# Side-chain swaps in a minibinder against a DUF4440 protein

The target is a DUF4440 domain-containing protein from Euryarchaeota.

Target sequence: MVTDEVRKAIDANNRRFSEGFLKGDASITASVFAGDAVVFPPDAPMIQGRESIEEFWRTVMASGVKEIELTTIELSGSGDYLHERGTGILRVRPPGGTPAEQKIKFVVVWKHTADGWKNIWDIWNSSP

Starting binder: SDEDKANKKLKKAAEKLLKALKKALKTGEFHMSFKYLFKLVIKIMQSKHPEIKALYKQMVAVLEKINAQQ

Predicted structure:
């Protein structure tokens, strides 16, 4: 059973991830990732390392994603590792287009490090 | 080689996308879905080919300008 303290820490990380989108600041979003983290975008090669992950999130923001709202469905694990599954709503304003919402589902592995809980593996895809 | 052919194809796609984005910045019209735009830009972002990396940087700058207008 995940403690309330740990659950609050993961919730704070998810809010910080989303804050980056609201501010258009990929460094904020990237800060929740470990230095050697990996993200798994749909239909694309894996992206490894915080520097490349920051550039990826900058590209996502530039492409028109204005907000990402994350909802945790399950957070489990023990010791230094947790796994989270959840859903997200992306609020998008594409070039030449109108605002739209897109739904995703995701799995994240969190690792407890000297700098707190960090996202180390992050995979998501569409949830029609 | 297959890699050279793929890079040539991706470079051409990147050049066409950059031109379309520059036109969208000027006119406000853009006829590619967000899904296809996103998929293509991420593929371009991950290229290690120097010319494609240069095109990617120009694309992000143009996208940021379009985003600022909206």

All structures and binding changes described here are computed predictions, not experimental observations.

1. Once Gln46Met, Ile66Ala and Gln70Val enter the starting binder, our first parent, the predicted interaction weakens greatly. Met46, in helix 2, touches target Ile47 but gives up glutamine's hydrogen bond to the target's Pro45 backbone. Near the binder's tail, Ala66 loses target Pro95, and Val70 cannot keep the backbone hydrogen bonds to target Arg93 and Gly96. Any of these losses could matter.

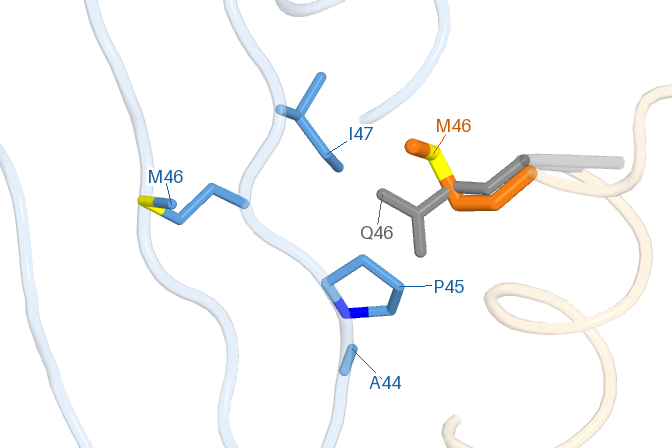
Gln46Met beside target Pro45 and Ile47, with the old side chain gray, the new one orange and target residues blue. Each close-up shows one of several predicted models, with close polar atoms joined by dashes; the description keeps to bonds found in a majority of the models.

2. Computationally, the variant carrying Met45Gln binds far less well than the parent. Methionine in helix 2 rests against target Glu55 and Phe56, which glutamine only grazes. The two side chains are similar in size, so this spot probably prefers a nonpolar one.

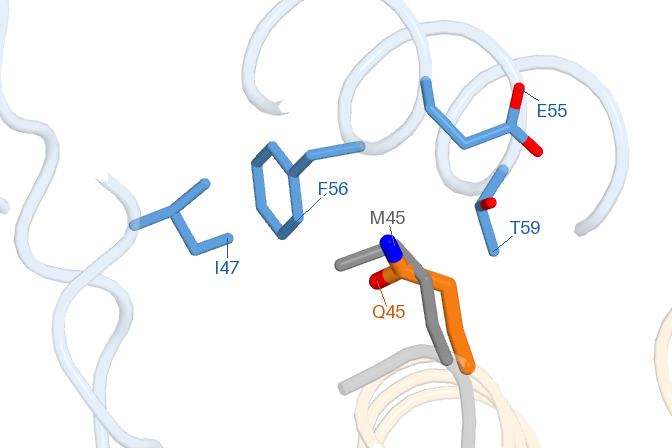
Met45Gln beside target Glu55, Phe56 and Thr59.

3. After Leu37Gln and Tyr56Gln, the binder likely binds much more loosely. In the parent, Leu37 meets target Pro95, while Tyr56 in helix 3 hydrogen-bonds to target Glu55 and Thr59. The variant cannot be placed reliably on the target, so the glutamines' contacts are unknown.

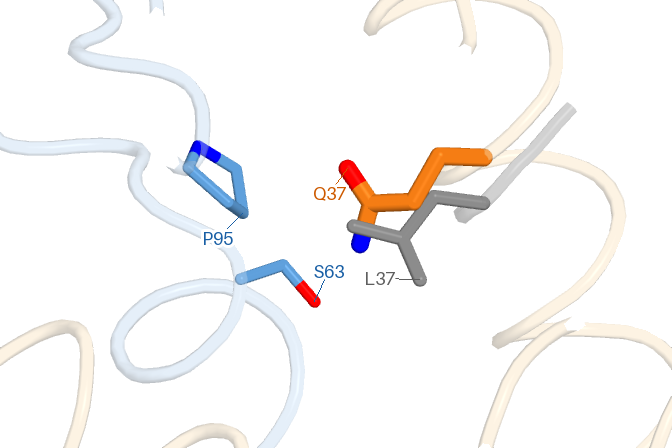
Leu37Gln with target Ser63 and Pro95.

4. Once Val41Met is made, the binder is expected to grip more tightly than the parent. Both side chains reach from helix 2 to target Thr59, where the longer, flexible methionine may fit more snugly. Elsewhere, binder Asn67 gains a hydrogen bond to the target backbone at Ala62, and binder Gln70 loses its bond to target Arg93. This variant becomes the parent.

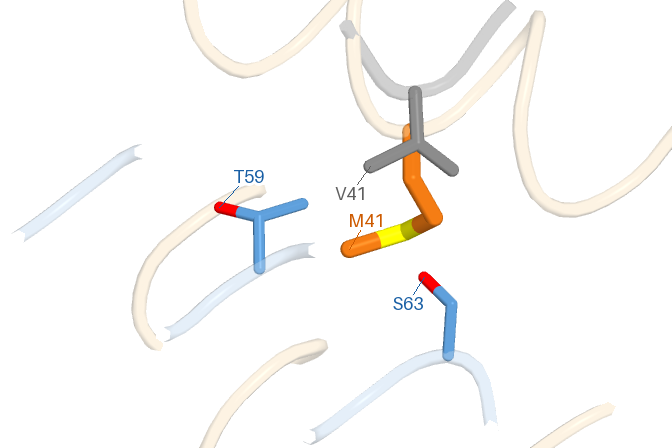
Val41Met beside target Thr59 and Ser63.

5. Consider Ile42Phe, which leaves predicted binding about the same. Isoleucine in helix 2 touches target Phe56 and Thr59; the ring keeps the former and trades the latter for target Ala44 and Ile47. There seems to be room for extra bulk but no reward, and the parent keeps Ile42.

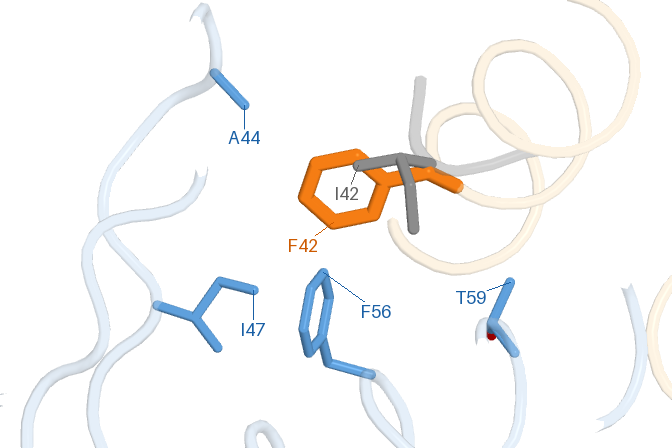
Ile42Phe among target Ala44, Ile47, Phe56 and Thr59.

6. With Phe34Trp, Ile42Ala and Leu63Val introduced, the modelled interaction weakens sharply, and no dependable bound arrangement emerges. The parent's Phe34 nestles among target Ser63, Val65, Val92, Pro94 and Gln102. Tryptophan may crowd that pocket, while the smaller Ala42 and Val63 may withdraw support from the target helix at Phe56, Thr59 and Ala62.

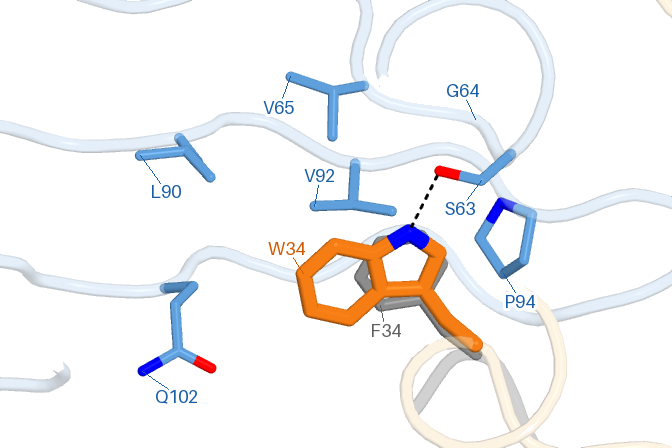
Phe34Trp with target Ser63, Val65, Val92, Pro94 and Gln102.

7. Computationally, the binder carrying Phe34Thr, Phe38Ile and Met45Ile compares very poorly with the parent. The original helix 2 residues cover the target's Val92 pocket, Val60 and Phe56, respectively. Their replacements all branch near the backbone, which could shorten their reach or strain the helix, but the complex is too uncertain to tell.

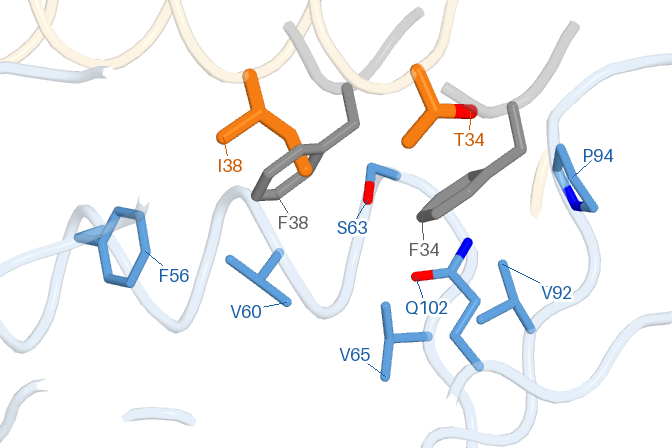
Phe34Thr and Phe38Ile with target Phe56, Val60, Val65 and Val92.

8. After Asp4Glu and Tyr56His, the binder is predicted to bind tighter. Histidine still lies against target Glu55 and hydrogen-bonds to target Thr59, though tyrosine's bond to that glutamate disappears. Binder Leu63 also reaches target Pro95. Position 4, in helix 1, makes no lasting contact, so the smaller ring is a plausible but unproven cause. Both swaps carry forward.

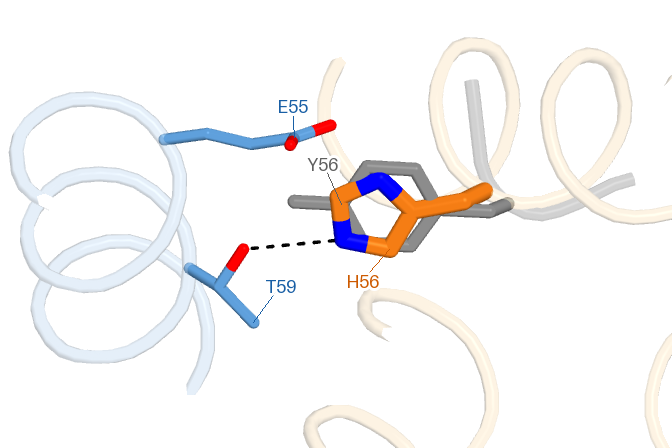
Tyr56His beside target Glu55 and Thr59.

9. Once Leu37Glu and Val60Ile are made, the binder is expected to hold far more loosely. Leu37 touches target Ser63 and Pro95, whereas charged glutamate finds no stable partner. Ile60, in helix 3, keeps target Arg58 and adds Thr59, but binder Phe34 loses target Val65 and Gln102. Poorer nonpolar packing around the target loop may be responsible.

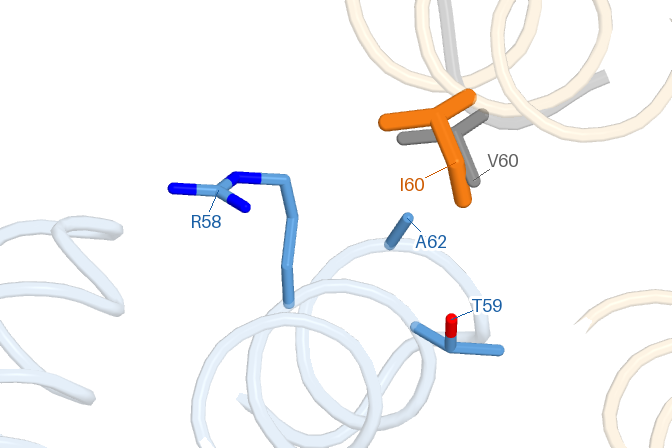
Binder swap Val60Ile beside target Arg58, Thr59 and Ala62.

10. Take Phe30Ile, which hurts predicted binding. This binder loop position keeps target Pro95 and even adds Gly96, while binder Leu63 loses its contact with that proline. Aromatic rings stack well on proline, and a branched side chain may be a poor substitute.

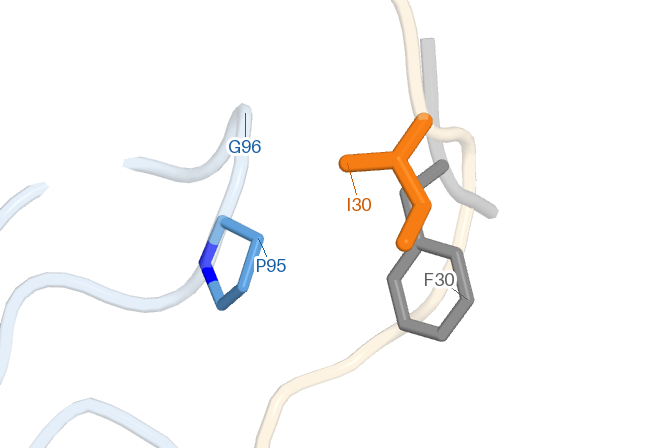
Phe30Ile beside target Pro95 and Gly96.

11. Once Phe38Leu, His49Asn and Val62Thr are introduced, the computed interaction strengthens. Leucine meets target Val60 as phenylalanine does, and binder Ile42 loses target Thr59. Binder positions 49, in a loop, and 62, in helix 3, make no persistent contact before or after. The contacts do not explain the gain. All three swaps join the parent.

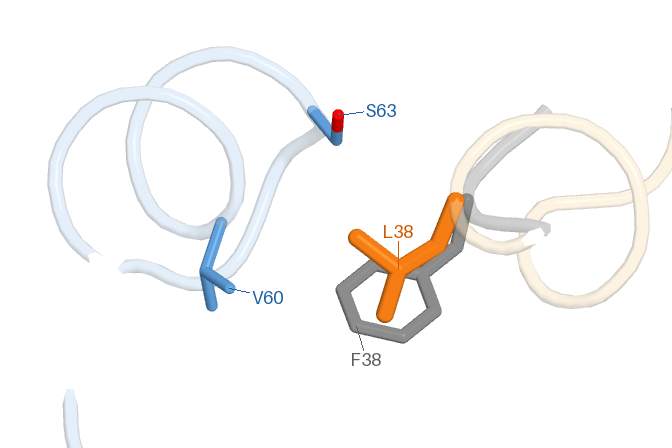
Phe38Leu beside target Val60 and Ser63.

12. In the prediction, the variant carrying Phe34Ala, Leu63Ala and Glu64Met binds less well than the parent. Ala34 retains only Pro94 of the target pocket. Ala63 still touches target Ala62, and Met64 joins it there, abandoning the salt bridge to target Arg58. Both the emptied pocket and the lost charge pair are plausible costs.

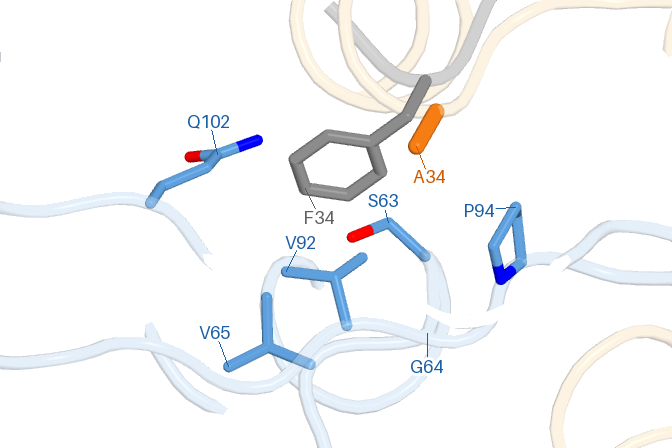
Phe34Ala among target Val65, Val92, Pro94 and Gln102.

13. After Phe34Val, Ile42Leu and Asn67Phe, predicted binding is much looser. Val34 keeps target Val92 and Pro94 and adds Gly64, but loses the rest of the pocket. Leu42 adds target Thr59. Phe67 spreads across the target's loops, including Arg93 to Pro95, at the price of the hydrogen bond to target Ala62, and binder Gln46 loses its bond too. The new packing apparently cannot compensate.

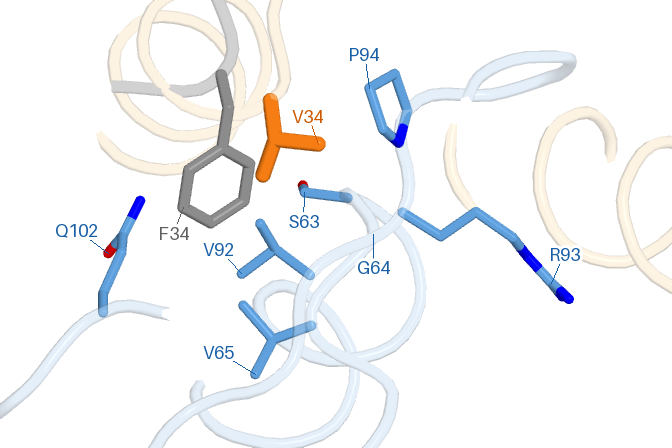
Phe34Val among target Gly64, Val65, Val92 and Pro94.

14. With Phe30Trp and His56Asn made, the binder is expected to grip far more weakly. Tryptophan stays on target Pro95, but asparagine merely brushes target Glu55 and drops the hydrogen bond to target Thr59. Binder Val60 and Glu64 both release target Arg58, and binder Gln46 loses its hydrogen bond, suggesting a wider disturbance.

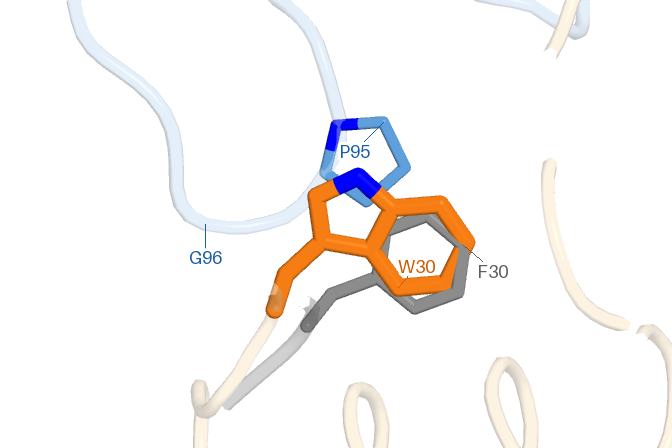
Phe30Trp beside target Pro95 and Gly96.

15. Now consider Tyr36Glu, Leu38Phe and Val60Ile, which together hurt modelled binding. Binder position 36 has no steady target partner either way, and the restored Phe38 adds target Phe56. Ile60 shifts from target Arg58 to Thr59 and Ala62, while binder Glu64 loses its salt bridge, which may outweigh the added packing.

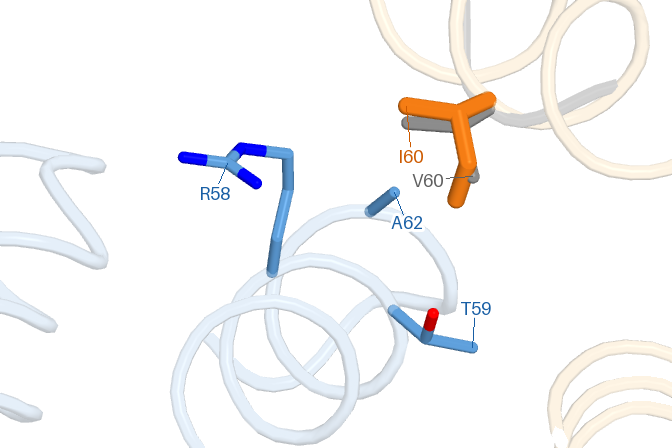
Binder swap Val60Ile with target Arg58, Thr59 and Ala62.

16. Once Gly28Asn, Met41Asn and Met45Trp are introduced, the predicted interaction weakens greatly. Binder loop position 28 still only skims target Gly96. Asn41 adds a hydrogen bond to target Ser63, and Trp45 keeps methionine's partners. However, binder His56 and Val60 lose their packing against target Glu55 and Arg58, perhaps because the bulky tryptophan displaces helix 3.

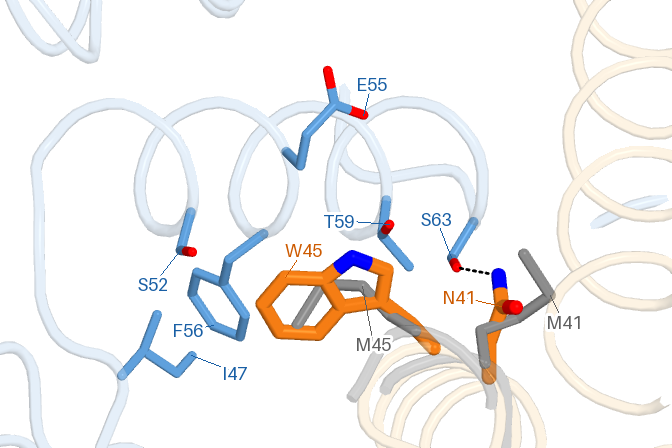
Met45Trp and Met41Asn with target Ile47, Glu55, Phe56, Thr59 and Ser63.

17. Computationally, the variant carrying Met45Leu binds comparably to the parent. Leucine loses target Ile47 but holds target Glu55 and Phe56, supporting the idea that nonpolar packing on that pair is what counts. The parent keeps Met45.

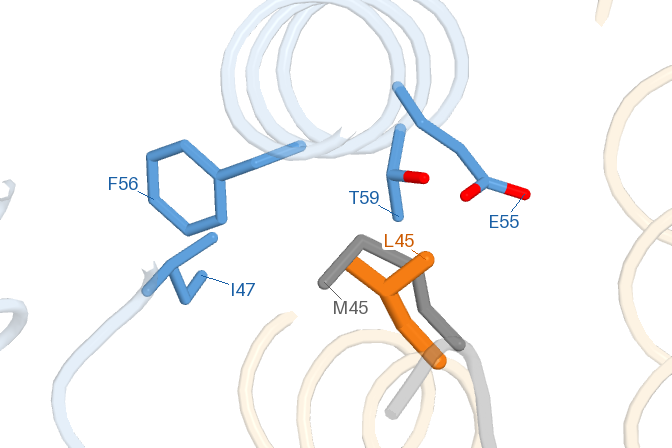
Met45Leu beside target Ile47, Glu55 and Phe56.

The best design overall is variant 11, which carries Asp4Glu, Phe38Leu, Val41Met, His49Asn, Tyr56His and Val62Thr. It is predicted to bind far better than the start, with a confidently modelled interface.

Final binder: SDEEKANKKLKKAAEKLLKALKKALKTGEFHMSFKYLLKLMIKIMQSKNPEIKALHKQMVATLEKINAQQ

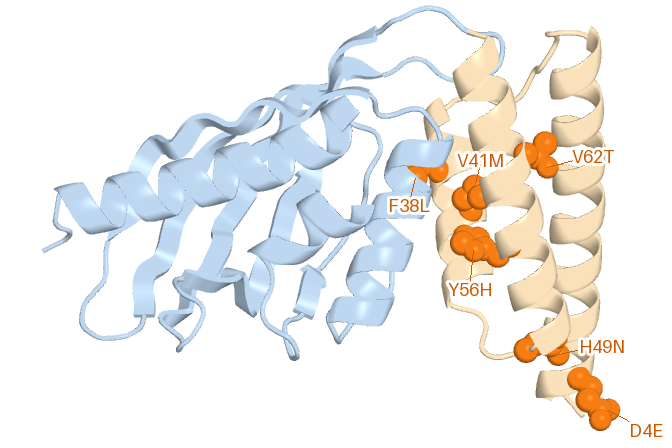
The final complex, with the target pale blue, the binder pale orange and side chains that differ from the start as orange spheres.

The predictions favor a largely nonpolar face on binder helix 2. Phe34 fills the pocket around target Val65, Val92 and Pro94; every variant replacing it fares worse, though always alongside other swaps. Along the target helix, the favored set is Leu38 on target Val60, Met41 on target Thr59, and isoleucine or phenylalanine at 42 with methionine or leucine at 45 on target Phe56. Binder Phe30, Leu37 and Ile66 cover target Pro95.

Polar contacts complete the favored interface. Binder His56 hydrogen-bonds to target Thr59, binder Glu64 pairs with target Arg58, and binder Gln46, Asn67 and Gln70 bond to the target backbone.

The clearest swaps to avoid are Met45Gln and Phe30Ile, each predicted to hurt on its own. Combined swaps argue more tentatively against polar residues at binder position 37, losing the ring at 56 and isoleucine at 60. Extra contacts alone do not assure better predicted binding, especially when existing ones are lost.